Designing a nanobody against an ATP synthase delta/epsilon domain protein

The surface this nanobody covers is made mostly of beta strands and loops, with aromatic side chains set among many acidic ones. It belongs to the ATP synthase F1 complex delta/epsilon subunit N-terminal domain-containing protein of Myroides marinus.

Target sequence: MSIVHKPIEVYIDNEDSDDGFYNLGFVMNREVGVLPHHVGLCRDFIEEPDYVYIEADDQIYGFLTNQISYEIKGTLLTITLLDEHVFYWNKEKTFTVEFDIINSKEIKHCLEVMCNFESI

Starting nanobody: EVQLLESGGGLVQPGGSLRLSCAASGFTFSNAFMSWVRQAPGKGPEWVSGISPSGIDTYYAASVKGRFTISRDNSKNTLYLQMNSLRAEDTAVYYCARSGSMPGKGKARPRGQGTLVTVSS

This is the structural model for those sequences.
């Protein structure tokens, strides 16, 4: 499994605010029948501080986990699920997405905040 | 500090329309997922609608889909809710909120006083 997704939009909300939300989202497409349309990660430090929320396409596919890793090589981000969860559209444990280098620092920072569970 | 100021509510007859506004400050509005949440008298909060930071992707609860339209103007840091074909069950205090998920799992916390919409004959 090594499909590299190329998003048409990337949403980064890593501003430290008193709402406690961090978001990283990738929109791959909006075409009916071409999956996935989007994949998002959310960390809610107020209500679910020990988990990251992962959702693809619809909240019915959403789940909480703290068993996740990520790797950035160049402009490729790979997210790996380390528990029983899989991505719904292909039943794989990995998701690889290419990002624009201009966003590299923001994406890296956002993931370092959202996927750090040992400092809790 | 995040501040959200809702306006545009009022008394309207069934079948009528209202447009709500929310002025946002204290964060980078154009980066944020935003939602409308309502709370009817004696009930818990209900997520109504959500919108992506760019405004391209919009989401609606089944109870309002086809009647309500969420939008945003990032140059004015303002979120909108156009409410058409209003029903008595839409009576509630409406709050805008910064959201933590796309397309909105209900991870939205109101910060303002809200704006009251009353739908009554």
């Amino acid at each position: 499994m090594s499909i590299v997704h190329k998003p048409i939009e990337v949403y980064i909300d890593n501003e430290d605010s008193d709402d406690g939300f961090y978001n990283l989202g990738f929109v791959m497409n909006r075409e009916v029948g071409v999956l996935p349309h989007h994949v998002g990660l959310c960390r809610d430090f107020i209500e679910e501080p020990d988990y990251v929320y992962i959702e693809a396409d619809d909240q019915i596919y959403g789940f909480l986990t703290n068993q996740i890793s990520y790797e950035i090589k160049g402009t490729l981000l790979t997210i790996t699920l380390l528990d029983e969860h899989v991505f719904y559209w292909n039943k794989e444990k990995t998701f690889t997405v290419e990002f624009d280098i201009i966003n590299s620092k923001e994406i890296k920072h956002c993931l370092e905040v959202m996927c750090n569970f040992e400092s809790i | 500090e995040v501040q959200l100021l809702e306006s545009g509510g009022g008394l309207v007859q069934p079948g009528g329309s209202l447009r709500l506004s929310c002025a946002a400050s204290g964060f980078t509005f154009s980066n944020a997922f935003m939602s409308w949440v309502r709370q009817a008298p004696g009930k818990g909060p209900e997520w109504v609608s959500g919108i992506s930071p760019s405004g391209i992707d919009t989401y609606y609860a089944a109870s309002v889909k086809g009647r309500f339209t969420i939008s945003r103007d990032n140059s004015k840091n303002t979120l909108y809710l156009q409410m058409n074909s209003l029903r008595a069950e839409d009576t509630a205090v409406y709050y805008c909120a910064r959201s933590g998920s796309m397309p909105g799992k209900g991870k939205a916390r109101p910060r303002g006083q809200g704006t009251l919409v009353t739908v009554s004959s």

Every structure and outcome here is computed, so each is a plausible guess and none is a measurement. Numbering runs sequentially along each chain, without an antibody scheme. Residues belong to the binder unless introduced as the target's.

1. Problem: F27 in CDR1 grazes target E15, and G100 in CDR3 grazes target F21, N23 and C42. What do F27K and G100S do together? Solution: The pair is predicted to be harmful. S100 rests against target C42, but T28 loses its hydrogen bonds to target E15. Either replacement may disturb the loops.

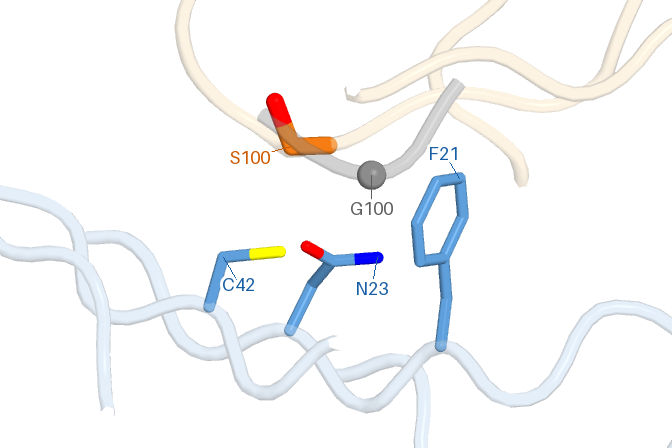
G100S, with the old residue in gray, the new in orange, and target F21, N23 and C42 in blue. Dashes in these pictures mark polar contacts in a single prediction; the text follows the consensus of the predictions, so the two can differ.

2. Problem: K105 in CDR3 hardly reaches target Q59. How does K105R fare? Solution: It is predicted to be harmless but no real gain, so the starting design remains the running best. Arginine lies against target Y53 and Q59, while K107 leaves target Y53 and F33 leaves target N23, perhaps an even trade.

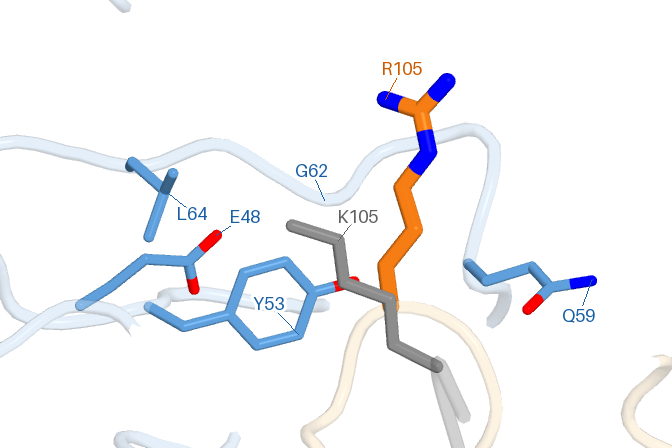
K105R beside target E48, Y53 and Q59.

3. Problem: F33 in CDR1 leans on target Y11 and N23. What if F33I accompanies K105R? Solution: This mutant is predicted to be helpful and becomes the running best. I33 touches only target Y11, R105 meets target Q59, and S54 gains a hydrogen bond to target E9. Since K105R alone changes little, the smaller side chain at 33 probably supplies the benefit.

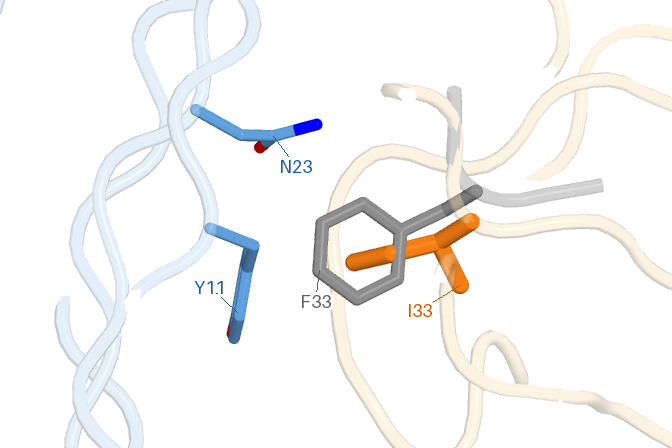
F33I beside target Y11 and N23.

4. Problem: P53 in CDR2 sits against target Y11. What comes of P53Y? Solution: The replacement is predicted to be harmful. Tyrosine keeps that contact and adds a hydrogen bond to the backbone of target V10, so its own contacts do not explain the result. The ring may be too bulky here.

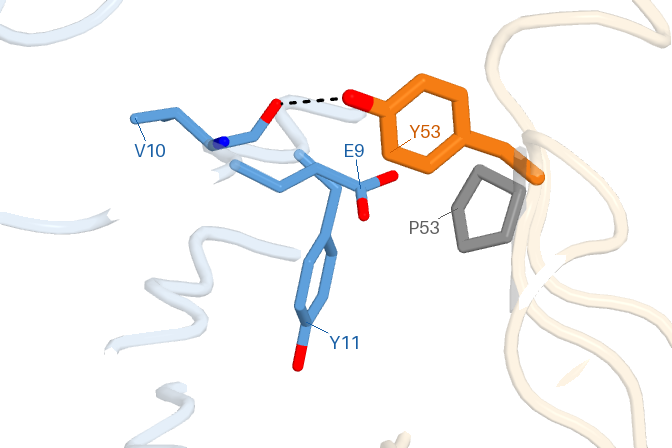
P53Y near target E9, V10 and Y11.

5. Problem: T28 in CDR1 hydrogen-bonds to target E15, D57 in CDR2 forms a salt bridge with target R30, and G106 in CDR3 skims target Q59. What follows from T28V, D57Y and G106L? Solution: Together they are predicted to be harmful. V28 touches target E15, Y57 target I8, V27 and R30, and L106 target Y53 and Q59. The added packing may not repay the lost hydrogen bond and salt bridge, though no single replacement can be blamed.

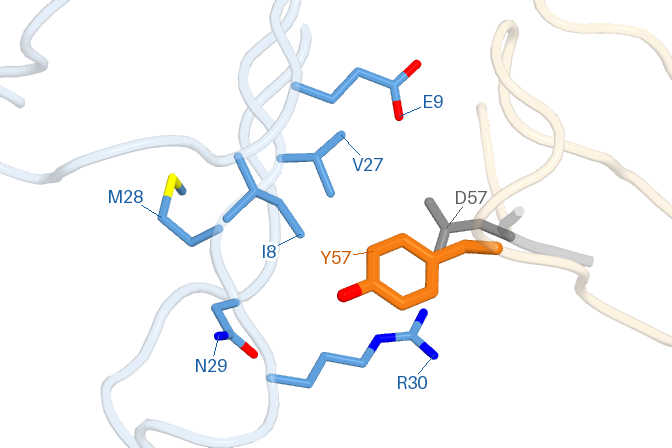
D57Y among target I8, E9, V27 and R30.

6. Problem: S54 in CDR2 hydrogen-bonds to target E9. Does S54N matter? Solution: The change is predicted to be harmless, about level with the running best, and is not kept. Asparagine makes the same bond, suggesting that either small donor serves.

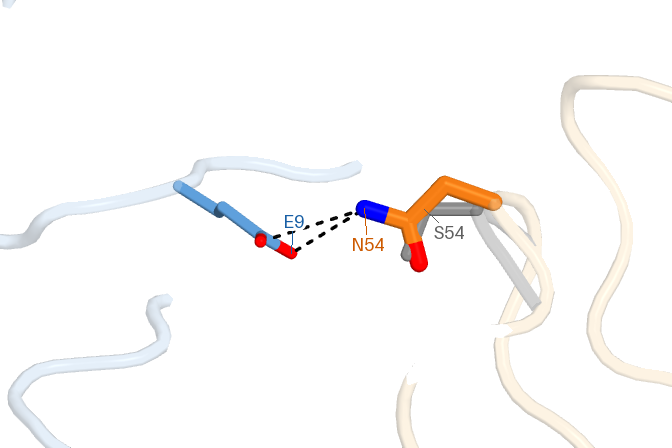
S54N next to target E9.

7. Problem: R109 in CDR3 lies on target F21 and forms salt bridges with target D44 and E47. What does R109V do? Solution: It is predicted to be very harmful. Valine scarcely reaches target F21 and D44, and both bridges vanish. This acidic patch apparently needs the length and charge of arginine.

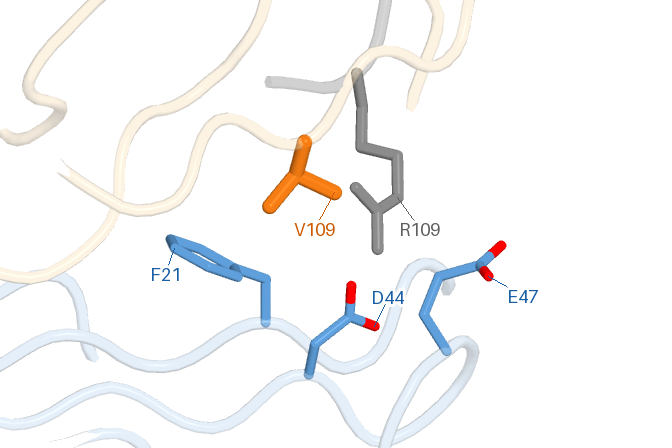
R109V with target F21, D44 and E47.

8. Problem: G100 has only glancing contacts, including target C42, while R109 pairs with target D44 and E47. How about G100E with R109Y? Solution: This mutant is predicted to be very harmful. Y109 retains target F21 and hydrogen-bonds to target D44, but E100 brings a negative charge close to that same aspartate. Lost attraction and new repulsion could both contribute.

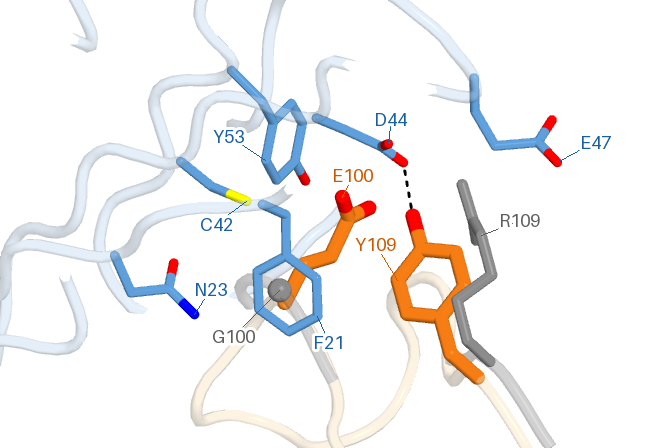
R109Y and G100E amid target F21, C42, D44 and E47.

9. Problem: A32 in CDR1 just brushes target D13. What is the effect of A32N? Solution: It is predicted to be harmful. Asparagine hydrogen-bonds to target D13, but S101 loses its packing against target Y53, as does R109 against target F21 and E47. The larger residue may gain its bond at the expense of CDR3.

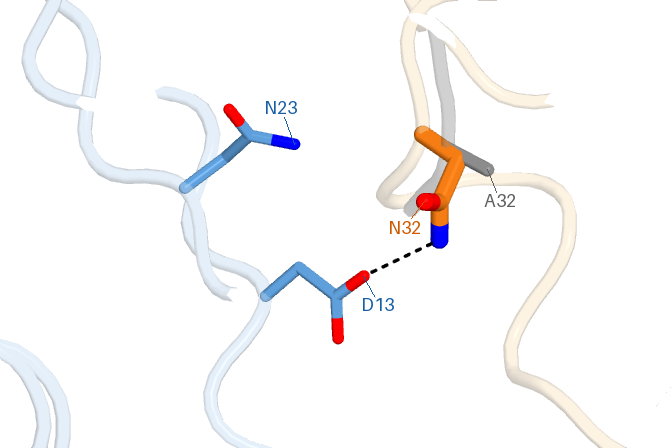
A32N near target D13 and N23.

10. Problem: What if that alanine, at the edge of target D13, undergoes A32G instead? Solution: Removing the methyl group is predicted to be harmless, with no clear advantage, and alanine stays. Glycine also only brushes target D13. N31 gains contacts with target I12, which seem to count for little.

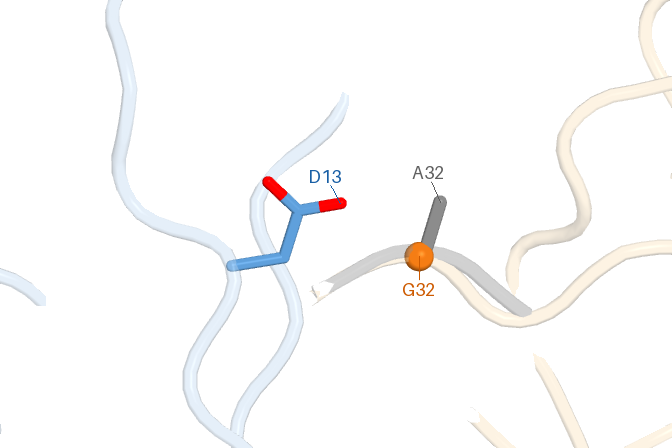
A32G next to target D13.

11. Problem: P53 still rests on target Y11. How does P53V compare? Solution: Valine is predicted to be helpful and joins the running best. It contacts both target E9 and Y11, and new salt bridges link K107 to target E47 and R109 to target D19. A compact branched side chain probably fits this strand better than proline or tyrosine.

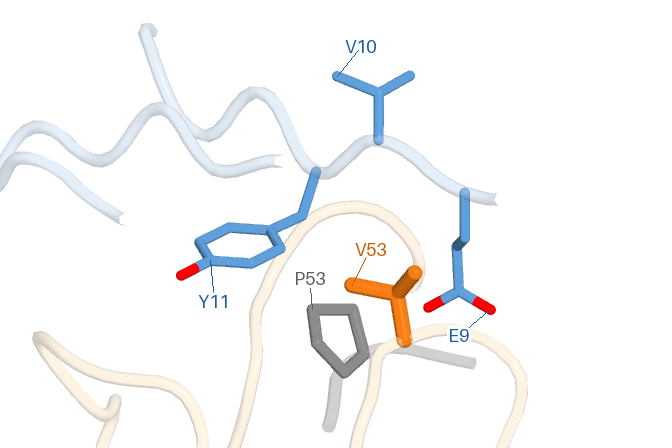
P53V near target E9, V10 and Y11.

12. Problem: I33 touches target Y11, while in CDR3, S101 hydrogen-bonds to target E55 and M102 nestles among target Y11, V27 and H38. What do I33M, S101H and M102L bring? Solution: The trio is predicted to be very harmful. M33 extends to target N23, H101 trades the hydrogen bond for packing against target C42 and Y53, and L102 keeps only target Y11. Any of these could be costly.

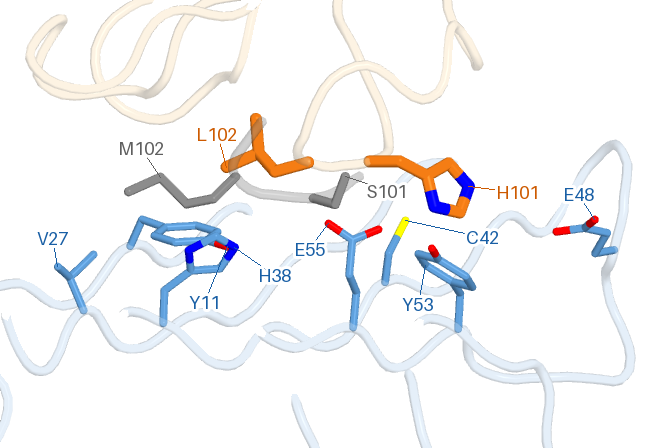
S101H and M102L among target Y11, V27, H38, Y53 and E55.

13. Problem: A32 grazes target D13, V53 contacts target E9 and Y11, and P103 in CDR3 skims target H38, E55 and D57. What happens with A32D, V53Y and P103R? Solution: The combination is predicted to be very harmful. R103 gains contacts with target D58 and Q59, but D32 presses against the like-charged target D13, and the binder's Y53 loses target E9. Repulsion and crowding are plausible causes, consistent with the single replacements at 32 and 53.

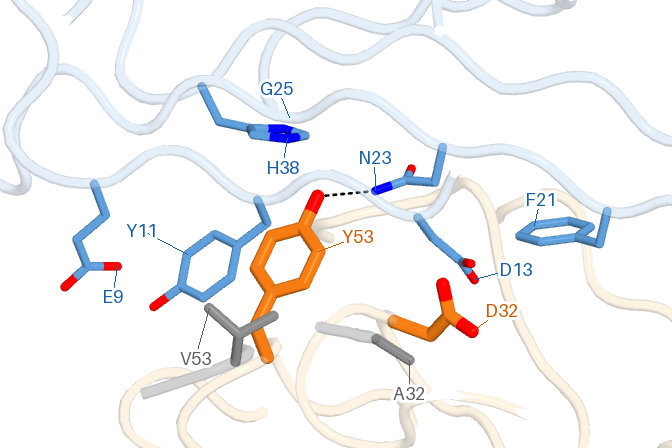
V53Y and A32D with target E9, Y11 and D13.

14. Problem: In CDR3, R98 forms salt bridges with target D13 and D19, R109 with target D19 and D44, and both lean on target F21. Where do R98S and R109Y lead? Solution: They are predicted to be very harmful. The mutant cannot be placed reliably on the target, so its contacts are unknown. Removing two positive charges from an acidic interface is the likely cause.

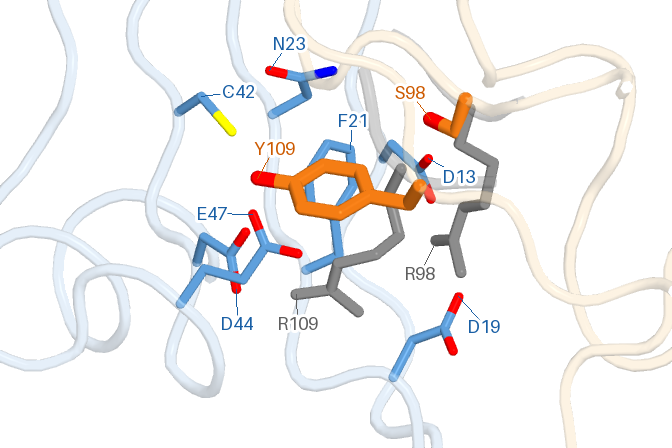
R109Y and R98S, overlaid on the earlier design's pose, with target D13, D19, F21 and D44.

15. Problem: I33 sits on target Y11. What does restoring the original residue with I33F do? Solution: The reversal is predicted to be very harmful. Phenylalanine regains target N23, but Y59 loses its hydrogen bond to target H38, D57 its packing against target R30, and R98 its contact with target F21. The larger side chain may shift how the whole binder sits.

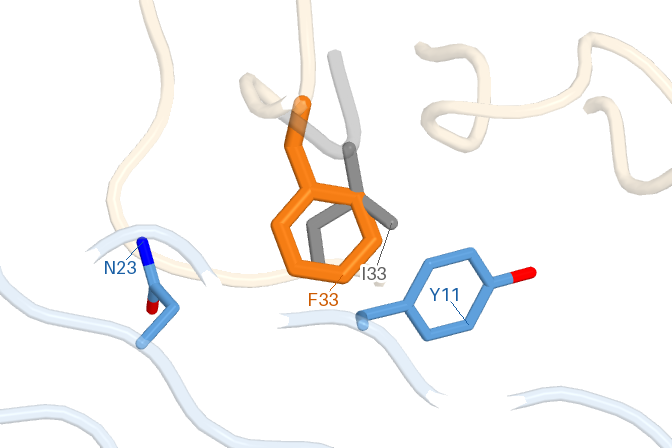
I33F beside target Y11 and N23.

16. Problem: In CDR3, P103 and G106 make only faint contacts around target E55, whereas K107 lies on target F21 and Y53 and forms salt bridges with target D44, E47 and E48. What results from P103K, G106V and K107P? Solution: This mutant is predicted to be helpful and becomes the running best. K103 forms a salt bridge with target D58, the backbones of K103, R105 and V106 hydrogen-bond to target Q59, and P107 settles against target F21, C42 and Y53. A better-seated loop may outweigh the lost salt bridges, but the credit cannot be divided among the three.

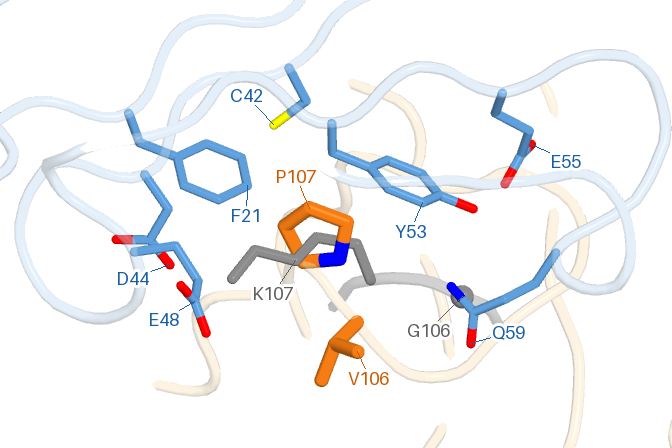
K107P and G106V amid target F21, C42, D44, Y53 and Q59.

The best design overall carries F33I, P53V, P103K, K105R, G106V and K107P. It is predicted to be far better than the start, and its interface is modelled with confidence.

Its sequence: EVQLLESGGGLVQPGGSLRLSCAASGFTFSNAIMSWVRQAPGKGPEWVSGISVSGIDTYYAASVKGRFTISRDNSKNTLYLQMNSLRAEDTAVYYCARSGSMKGRVPARPRGQGTLVTVSS

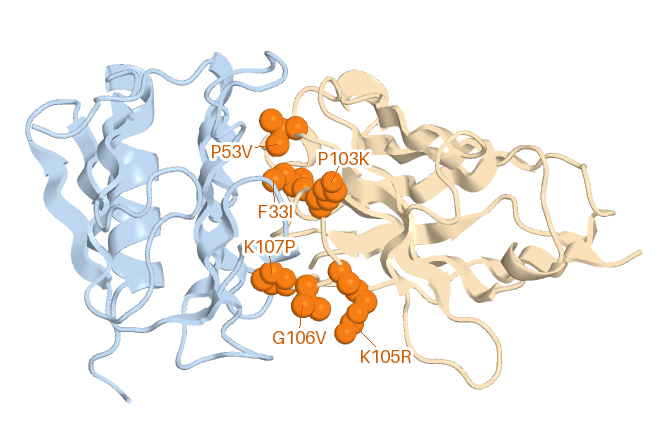
The whole final complex, with the target in pale blue, the binder in pale orange and side chains that differ from the start as orange spheres.

What does this target want from a binder? The predictions favor long, positive side chains facing its acidic residues. The clearest case is R109, which spans target F21 and D44. R98 pairs with target D13 and D18, and K103 with target D58, though neither is tested alone. Some charge is expendable, since proline at 107 is favored in company with K103 and V106.

Around target Y11, the predictions favor compact hydrophobic residues, isoleucine at 33 and valine at 53. They accept serine or asparagine at 54 as a donor to target E9, and alanine or glycine at 32. Keeping T28, D57, G100, S101 and M102 looks prudent, although that evidence comes only from combined replacements.

They disfavor phenylalanine at 33, tyrosine at 53, a larger residue at 32, the loss of R109 and, less certainly, new acidic side chains near target D13 or D44. An extra local contact is no guarantee of a predicted gain, so each replacement should be judged across the whole interface.